Q: The target is glutathione-dependent dehydroascorbate reductase from the Leptolyngbya group: MSTLQLYFAKGSTFSQRTRVVLLEKNIDFTPIEIDLSEKPADFFQVSRYGKVPAIKHGDIEIYESAIINEYLEEVFPEPPLLSSDPGEKAIARIWIDYANTRFVPAFNKLLRGKDAQEQEQGRREFLEALLYVEQEGLGKSGGDAYWLGESLSLVDISFYPWFERLPLLAYFRKFELPAETPRLQQWWDRLRERPSIQAVANPTDFYIQRFTKILGEPITASVIQR

The starting nanobody, numbered sequentially, is: EVQLVESGGGTVQPGGSLRLSCEVSGTIFSKHSAGWDRQAPGKQRELVATINIDGKTNYADSVKGRFAISRDKDKNTVYLEMNNLKPEDTAVYYCDVVRDALMDNDIYESWGQGTQVTVSS

This is the structural model for those sequences.
């Protein structure tokens, strides 16, 4: 039996992508939680830049969540998280690229912007990204439950971690999903009910407490959840 | 390995003062925000004071004006000066450091073992 080791951190958005793939495919694996402030010596052999997630599968060492997840799809094809059709696969990869290069940076600029000007630019960019995803992504699915159809795909998995973190934007930036994105709201409401996503979720207070310290925001909630 | 060691706790009478210290090792301290939490018997753990990487401080309403958080980057130490102490300040006080791993979209947090503060009436 080949052993698969997953190097991850509980607060890592990108780790959550791979953790969900592993659970959805019922893959047997050894979780290795990484202290990102004091990384084990052998971790850099698996992950060149010292980032999570990373996997070791036999002699194969892979990093970058999107690459890991396609590897897992190929090696453990059931249940499928990508279509077998090359055109549909390409479209899924375009959305995953959009998540990585457009959606995620806009979210981070709004949340982590160093001043009000950067935060306001992030607000505009993130609103544009949400409307684009609503209209051009979910709006073209024909009312199906998931991004690409009736079944969960790597596209859903690649976007969801930032929806779990939307309460940070509500709490610190007074930003909520706009009324113009009802498909996104319905999509997230359905997705958050999946056992795999619940199994790797952190409580909202986990994120709020940590970002209160990071962002230097006023202390308004006293309870710390672990 | 990141280690946080709290000291300076003890027993004082109401109105007294204490200074808590938290020595941080095993990491690049200047890249961390820091804080003090407390947990009284039978109560939930609560944030008391924070200081971010830029030196901006924040306090819970219950301690504003009485407590002061500071840091010494040369000594890798976080301090909590507690003045005009009240019986309700009785708790175990925990130091923590938090680092935002911006490029990984990840958060790292480490906690100390805690130091007891008792304000006896």

A: All structures and binding changes discussed here are computational predictions, not measurements.

Q: The first step is N58D/D96G/D100V. In CDR2, N58 hydrogen-bonds to the backbone of target G216 and E217. In CDR3, D96 and D100 form salt bridges with target K213 and R112, respectively. What happens?

A: Predicted affinity falls sharply, so the starting design remains the reference. The variant cannot be placed reliably on the target, leaving its contacts unknown. Removing two salt bridges is a plausible cause, but N58D may contribute.

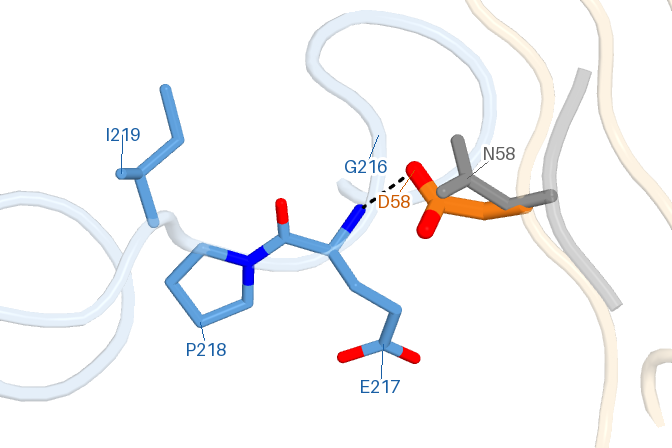
N58D beside target G216, E217, P218 and I219, with the old side chain gray, the new one orange and the target blue. Dashes in these pictures mark polar contacts in a single prediction; the text goes by what most predictions agree on, which may be fewer bonds.

Q: What about H32L/D104K/N105M? H32, in CDR1, has no consistent partner. In CDR3, D104 lies against target K51, while N105 touches target T13 and F14 and hydrogen-bonds to R112.

A: Predicted affinity rises, and this becomes the reference. L32 meets target L36, and K104 makes a backbone hydrogen bond to target T13, though it sits near the like-charged K51. M105 settles among target F107, N108, R165 and F211. A flexible, nonpolar side chain probably suits that partly aromatic pocket, but the three edits share the result.

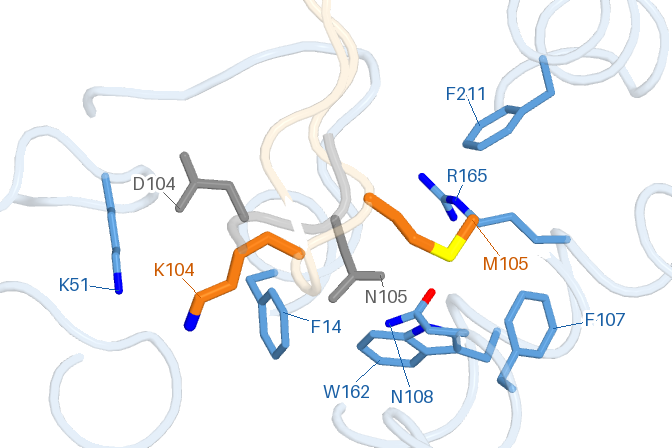
N105M and D104K with target F14, K51, F107, N108, W162, R165 and F211.

Q: How does R99E/M103Y fare in CDR3? R99 rests on target L36, and M103 hydrogen-bonds through its backbone to target N108.

A: Both edits carry forward, as predicted affinity rises. E99 only grazes the target. Y103 keeps the backbone bond, lies against target K109, G113 and E118, and hydrogen-bonds to E118. The ring and hydroxyl may supply the gain, though removing a positive charge near a basic surface could also help.

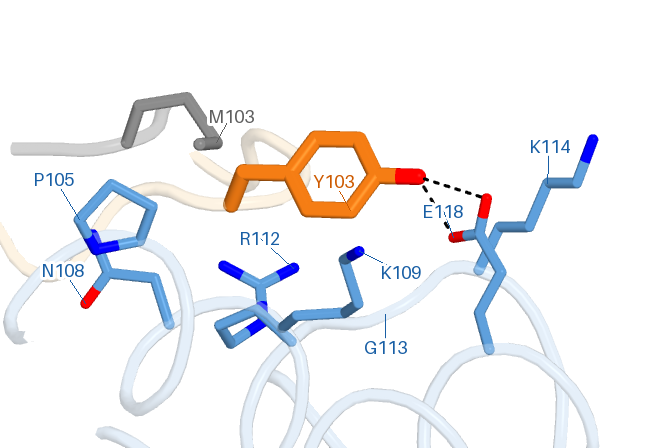
M103Y with target N108, K109, R112, G113 and E118.

Q: Next is S33H/M105R. S33, in CDR1, touches target K213, and M105 now sits among target F107, L111, R165 and F211. What is the effect?

A: There is a large fall in predicted affinity, and the reference stands. H33 touches target K213 and I214, while R105 lies outside the pocket, against target F14 and near K51. A positive charge probably fits poorly in a mostly nonpolar pocket that already contains an arginine, although the histidine's part is unresolved.

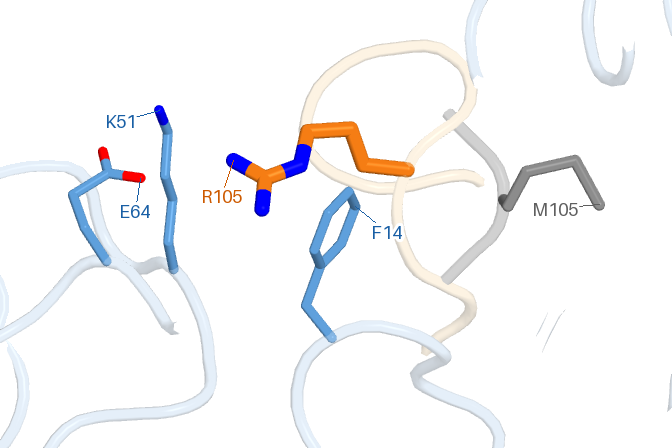
M105R with target F14, K51 and E64, the old binder overlaid on the new pose.

Q: And D100Y/L102Y/K104W? D100 pairs with target R112 and touches I214, L102 leans on target K114, and the backbone of K104 bonds to target R112.

A: Predicted affinity falls, so none is kept. Y100 contacts target R112, F211 and I214, Y102 meets target R112, and W104 lies on target K51. These aromatic contacts apparently fail to repay the lost salt bridge and the backbone hydrogen bonds lost at binder A101 and Y103.

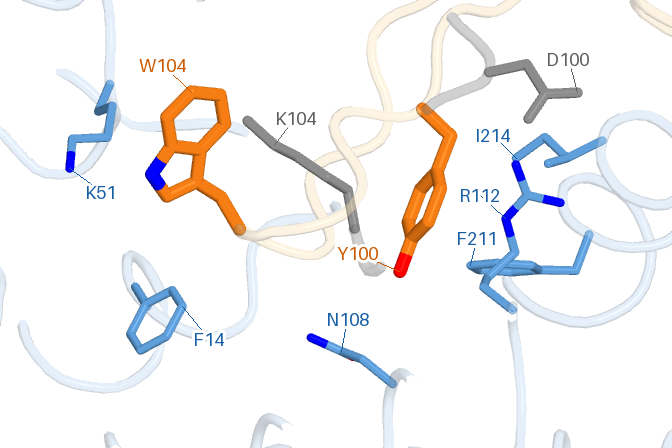
D100Y and K104W with target F14, K51, N108, R112, F211 and I214.

Q: What does E109F do alone? In CDR3, E109 forms a salt bridge with target R210 and a backbone hydrogen bond with target L36.

A: Predicted affinity falls steeply, and the glutamate stays. F109 rests against target F206 and R210, but both polar links disappear, as do hydrogen bonds from binder N52 and A101. The glutamate likely anchors the loop in a way that a nonpolar ring cannot.

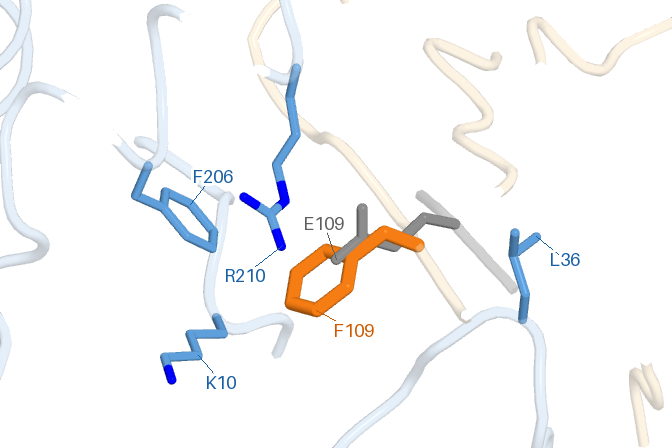
E109F with target K10, L36, F206 and R210.

Q: Consider N58G/A101S. N58 bonds to the backbone of target G216 and E217 and lies along E217 to I219. The backbone of A101 bonds to target R112. What follows?

A: The pair is dropped after a sharp fall in predicted affinity. G58 and S101 make only glancing contact, and those hydrogen bonds vanish. Glycine has no amide side chain to hold the target's loop, a likely cost, though the serine may also matter.

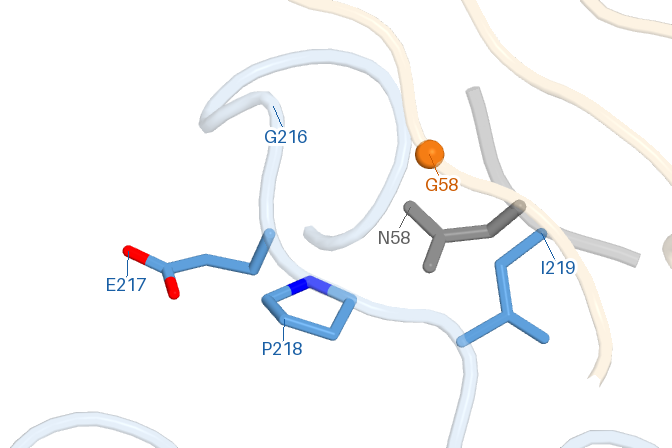
N58G with target G216, E217, P218 and I219.

Q: What of A34D/K104Y? A34, in CDR1, just brushes target K213, and K104 has its backbone bond to target R112.

A: Against the reference, predicted affinity falls, and neither edit stays. D34 finds no steady partner. Y104 touches target F14 and K51 and hydrogen-bonds to T13 and K51, while binder N52 and A101 lose hydrogen bonds. An unpaired charge or a shifted loop may outweigh the new contacts.

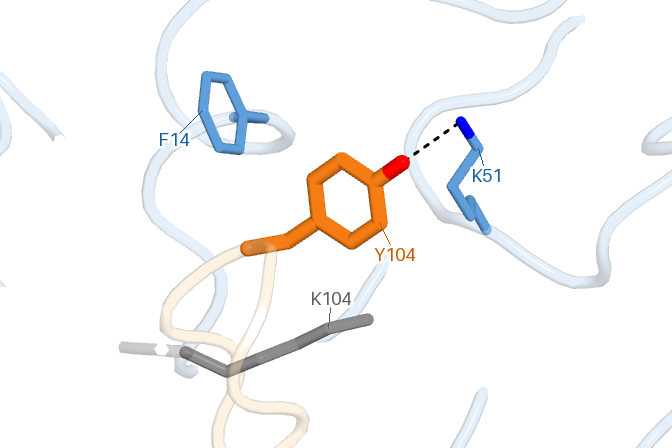
K104Y with target F14 and K51, the old binder overlaid on the new pose.

Q: The next step is N52S/M105L/D106G. N52, in CDR2, bonds to the backbone of target I214, M105 occupies its pocket, and D106 hydrogen-bonds to target S12. How does it go?

A: Predicted affinity falls, leaving the reference unchanged. All three new residues merely skim the target, with L105 outside the pocket near target K51 and V52. Branched leucine may lack methionine's reach, but the two lost hydrogen bonds could equally explain the result.

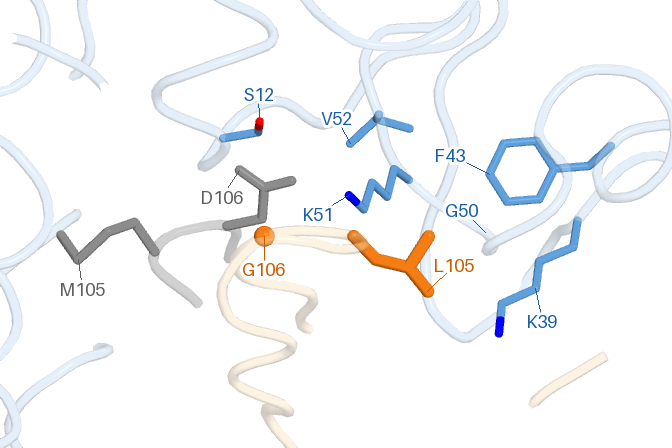
M105L and D106G with target S12, G50, K51 and V52, the old binder overlaid on the new pose.

Q: How about K56P/S110R? K56, in CDR2, touches target G216, and S110, in CDR3, hydrogen-bonds to target S37.

A: Predicted affinity falls a long way, and the reference holds. R110 gains a salt bridge with target D35, but P56 loses steady contact and binder V2 loses a backbone bond to target L36. Proline may distort CDR2, or the bulky arginine may displace the binder's N-terminus.

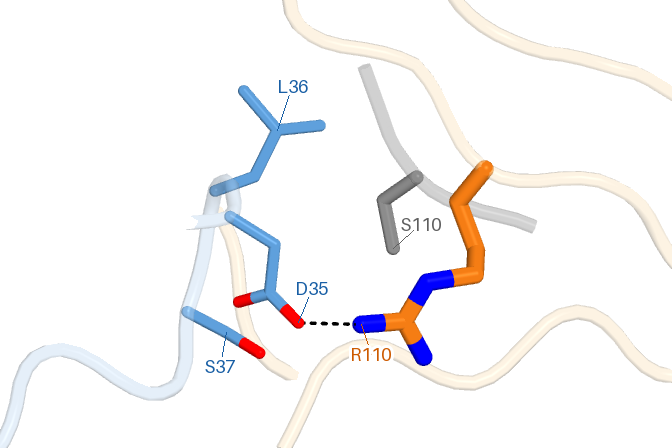
S110R with target D35, L36 and S37.

Q: What comes of Y59I/M105F/S110G? Y59, in CDR2, scarcely reaches target I219, M105 is in its pocket, and S110 bonds to target S37.

A: Here predicted affinity falls, and the edits are discarded. I59 remains peripheral, G110 loses the hydrogen bond, and F105 rests on target N108 in place of methionine's partners. The rigid ring may fit the pocket poorly, though glycine could also loosen the loop.

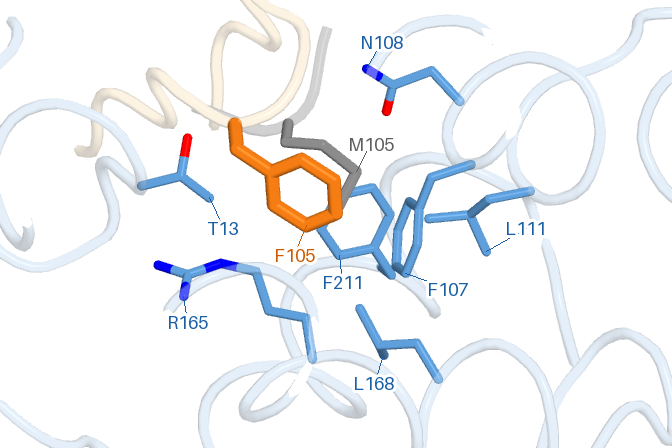
M105F with target F107, N108, L111, R165 and F211.

Q: And S33A by itself, where the serine lies against target K213?

A: Predicted affinity rises, making this the reference. A33 touches both target K213 and I214, although binder Y103 loses contact with target K109. A small nonpolar group probably fits well against isoleucine and the hydrocarbon stem of lysine. Histidine reaches the same pair, but it is bulkier and its effect cannot be separated from M105R.

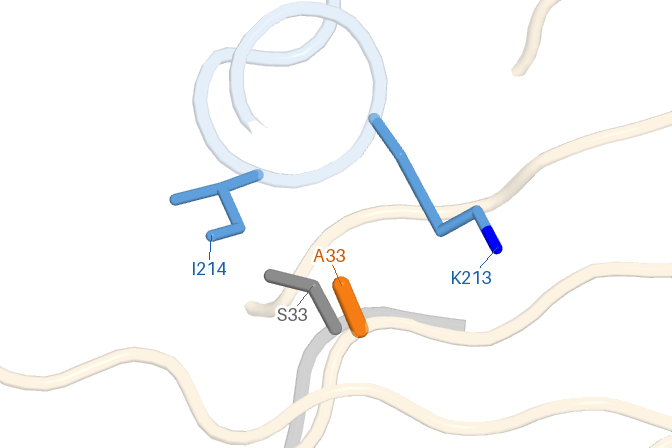
S33A with target K213 and I214.

Q: What happens with T50Q/E99W/Y103R? T50, in CDR2, touches target K213 and I219, and E99 grazes target L36 and I214. Y103 lies on target G113 and bonds to N108, R112 and E118.

A: The result is a fall in predicted affinity, so the reference stays. Q50 keeps the same partners and W99 meets target L36, but R103 retains only the backbone bond to target N108. Losing the tyrosine's contacts is a plausible cause, though not an isolated one, and the target's nearby positive charges may disfavor arginine.

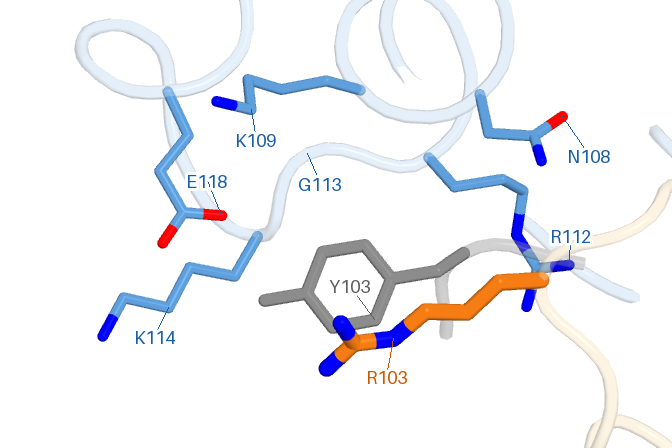
Y103R with target N108, K109, R112, G113, K114 and E118.

Q: What does D100Q do, given that D100 pairs with target R112 and touches I214?

A: Predicted affinity falls, and the aspartate is retained. Q100 still touches target I214, but its neutral amide cannot form the salt bridge. This suggests that the charge matters, in keeping with the steps that put valine or tyrosine here.

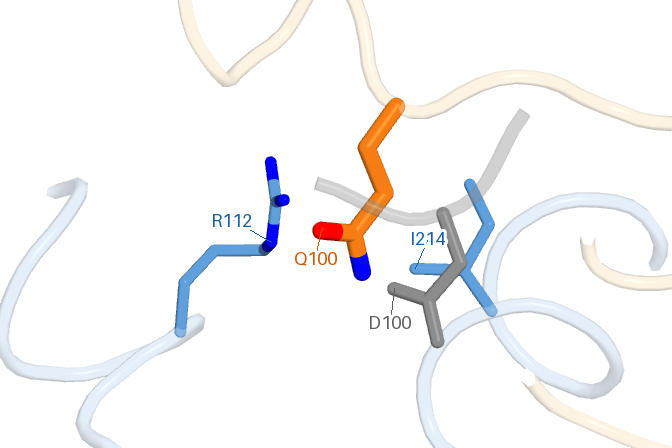
D100Q with target R112 and I214.

Q: Which design is best overall?

A: The one carrying H32L/S33A/R99E/M103Y/D104K/N105M. Its predicted affinity is far above that of the start, and its interface is modelled with confidence. Its sequence is: EVQLVESGGGTVQPGGSLRLSCEVSGTIFSKLAAGWDRQAPGKQRELVATINIDGKTNYADSVKGRFAISRDKDKNTVYLEMNNLKPEDTAVYYCDVVEDALYKMDIYESWGQGTQVTVSS

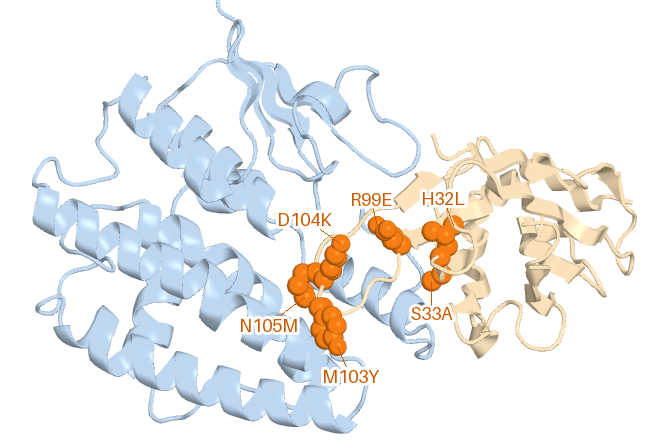
The whole final complex, with the target pale blue, the binder pale orange and side chains that differ from the start as orange spheres.

Q: What does this target want from a binder?

A: The predictions favor acidic CDR3 residues facing the target's basic ones: binder D100 with target R112, and binder E109 with target R210, each supported by a single edit. Binder D96 pairs similarly with target K213, on less direct evidence. A single edit also supports small, nonpolar alanine at binder position 33, beside target K213 and I214.

Combined edits suggest flexible methionine at binder position 105, in the pocket of target F107, L111, R165 and F211, and tyrosine at binder position 103, reaching target E118. They also favor keeping binder N52 and N58, whose amides hold the target's backbone, and the hydrogen bonds of binder D106 and S110.

The predictions argue against neutralizing the paired acids and, less directly, against putting a charge, branch or ring at position 105 or trading hydrogen-bonding side chains for glycine. They also discourage bulky additions that gain contacts at the expense of existing salt bridges and backbone bonds.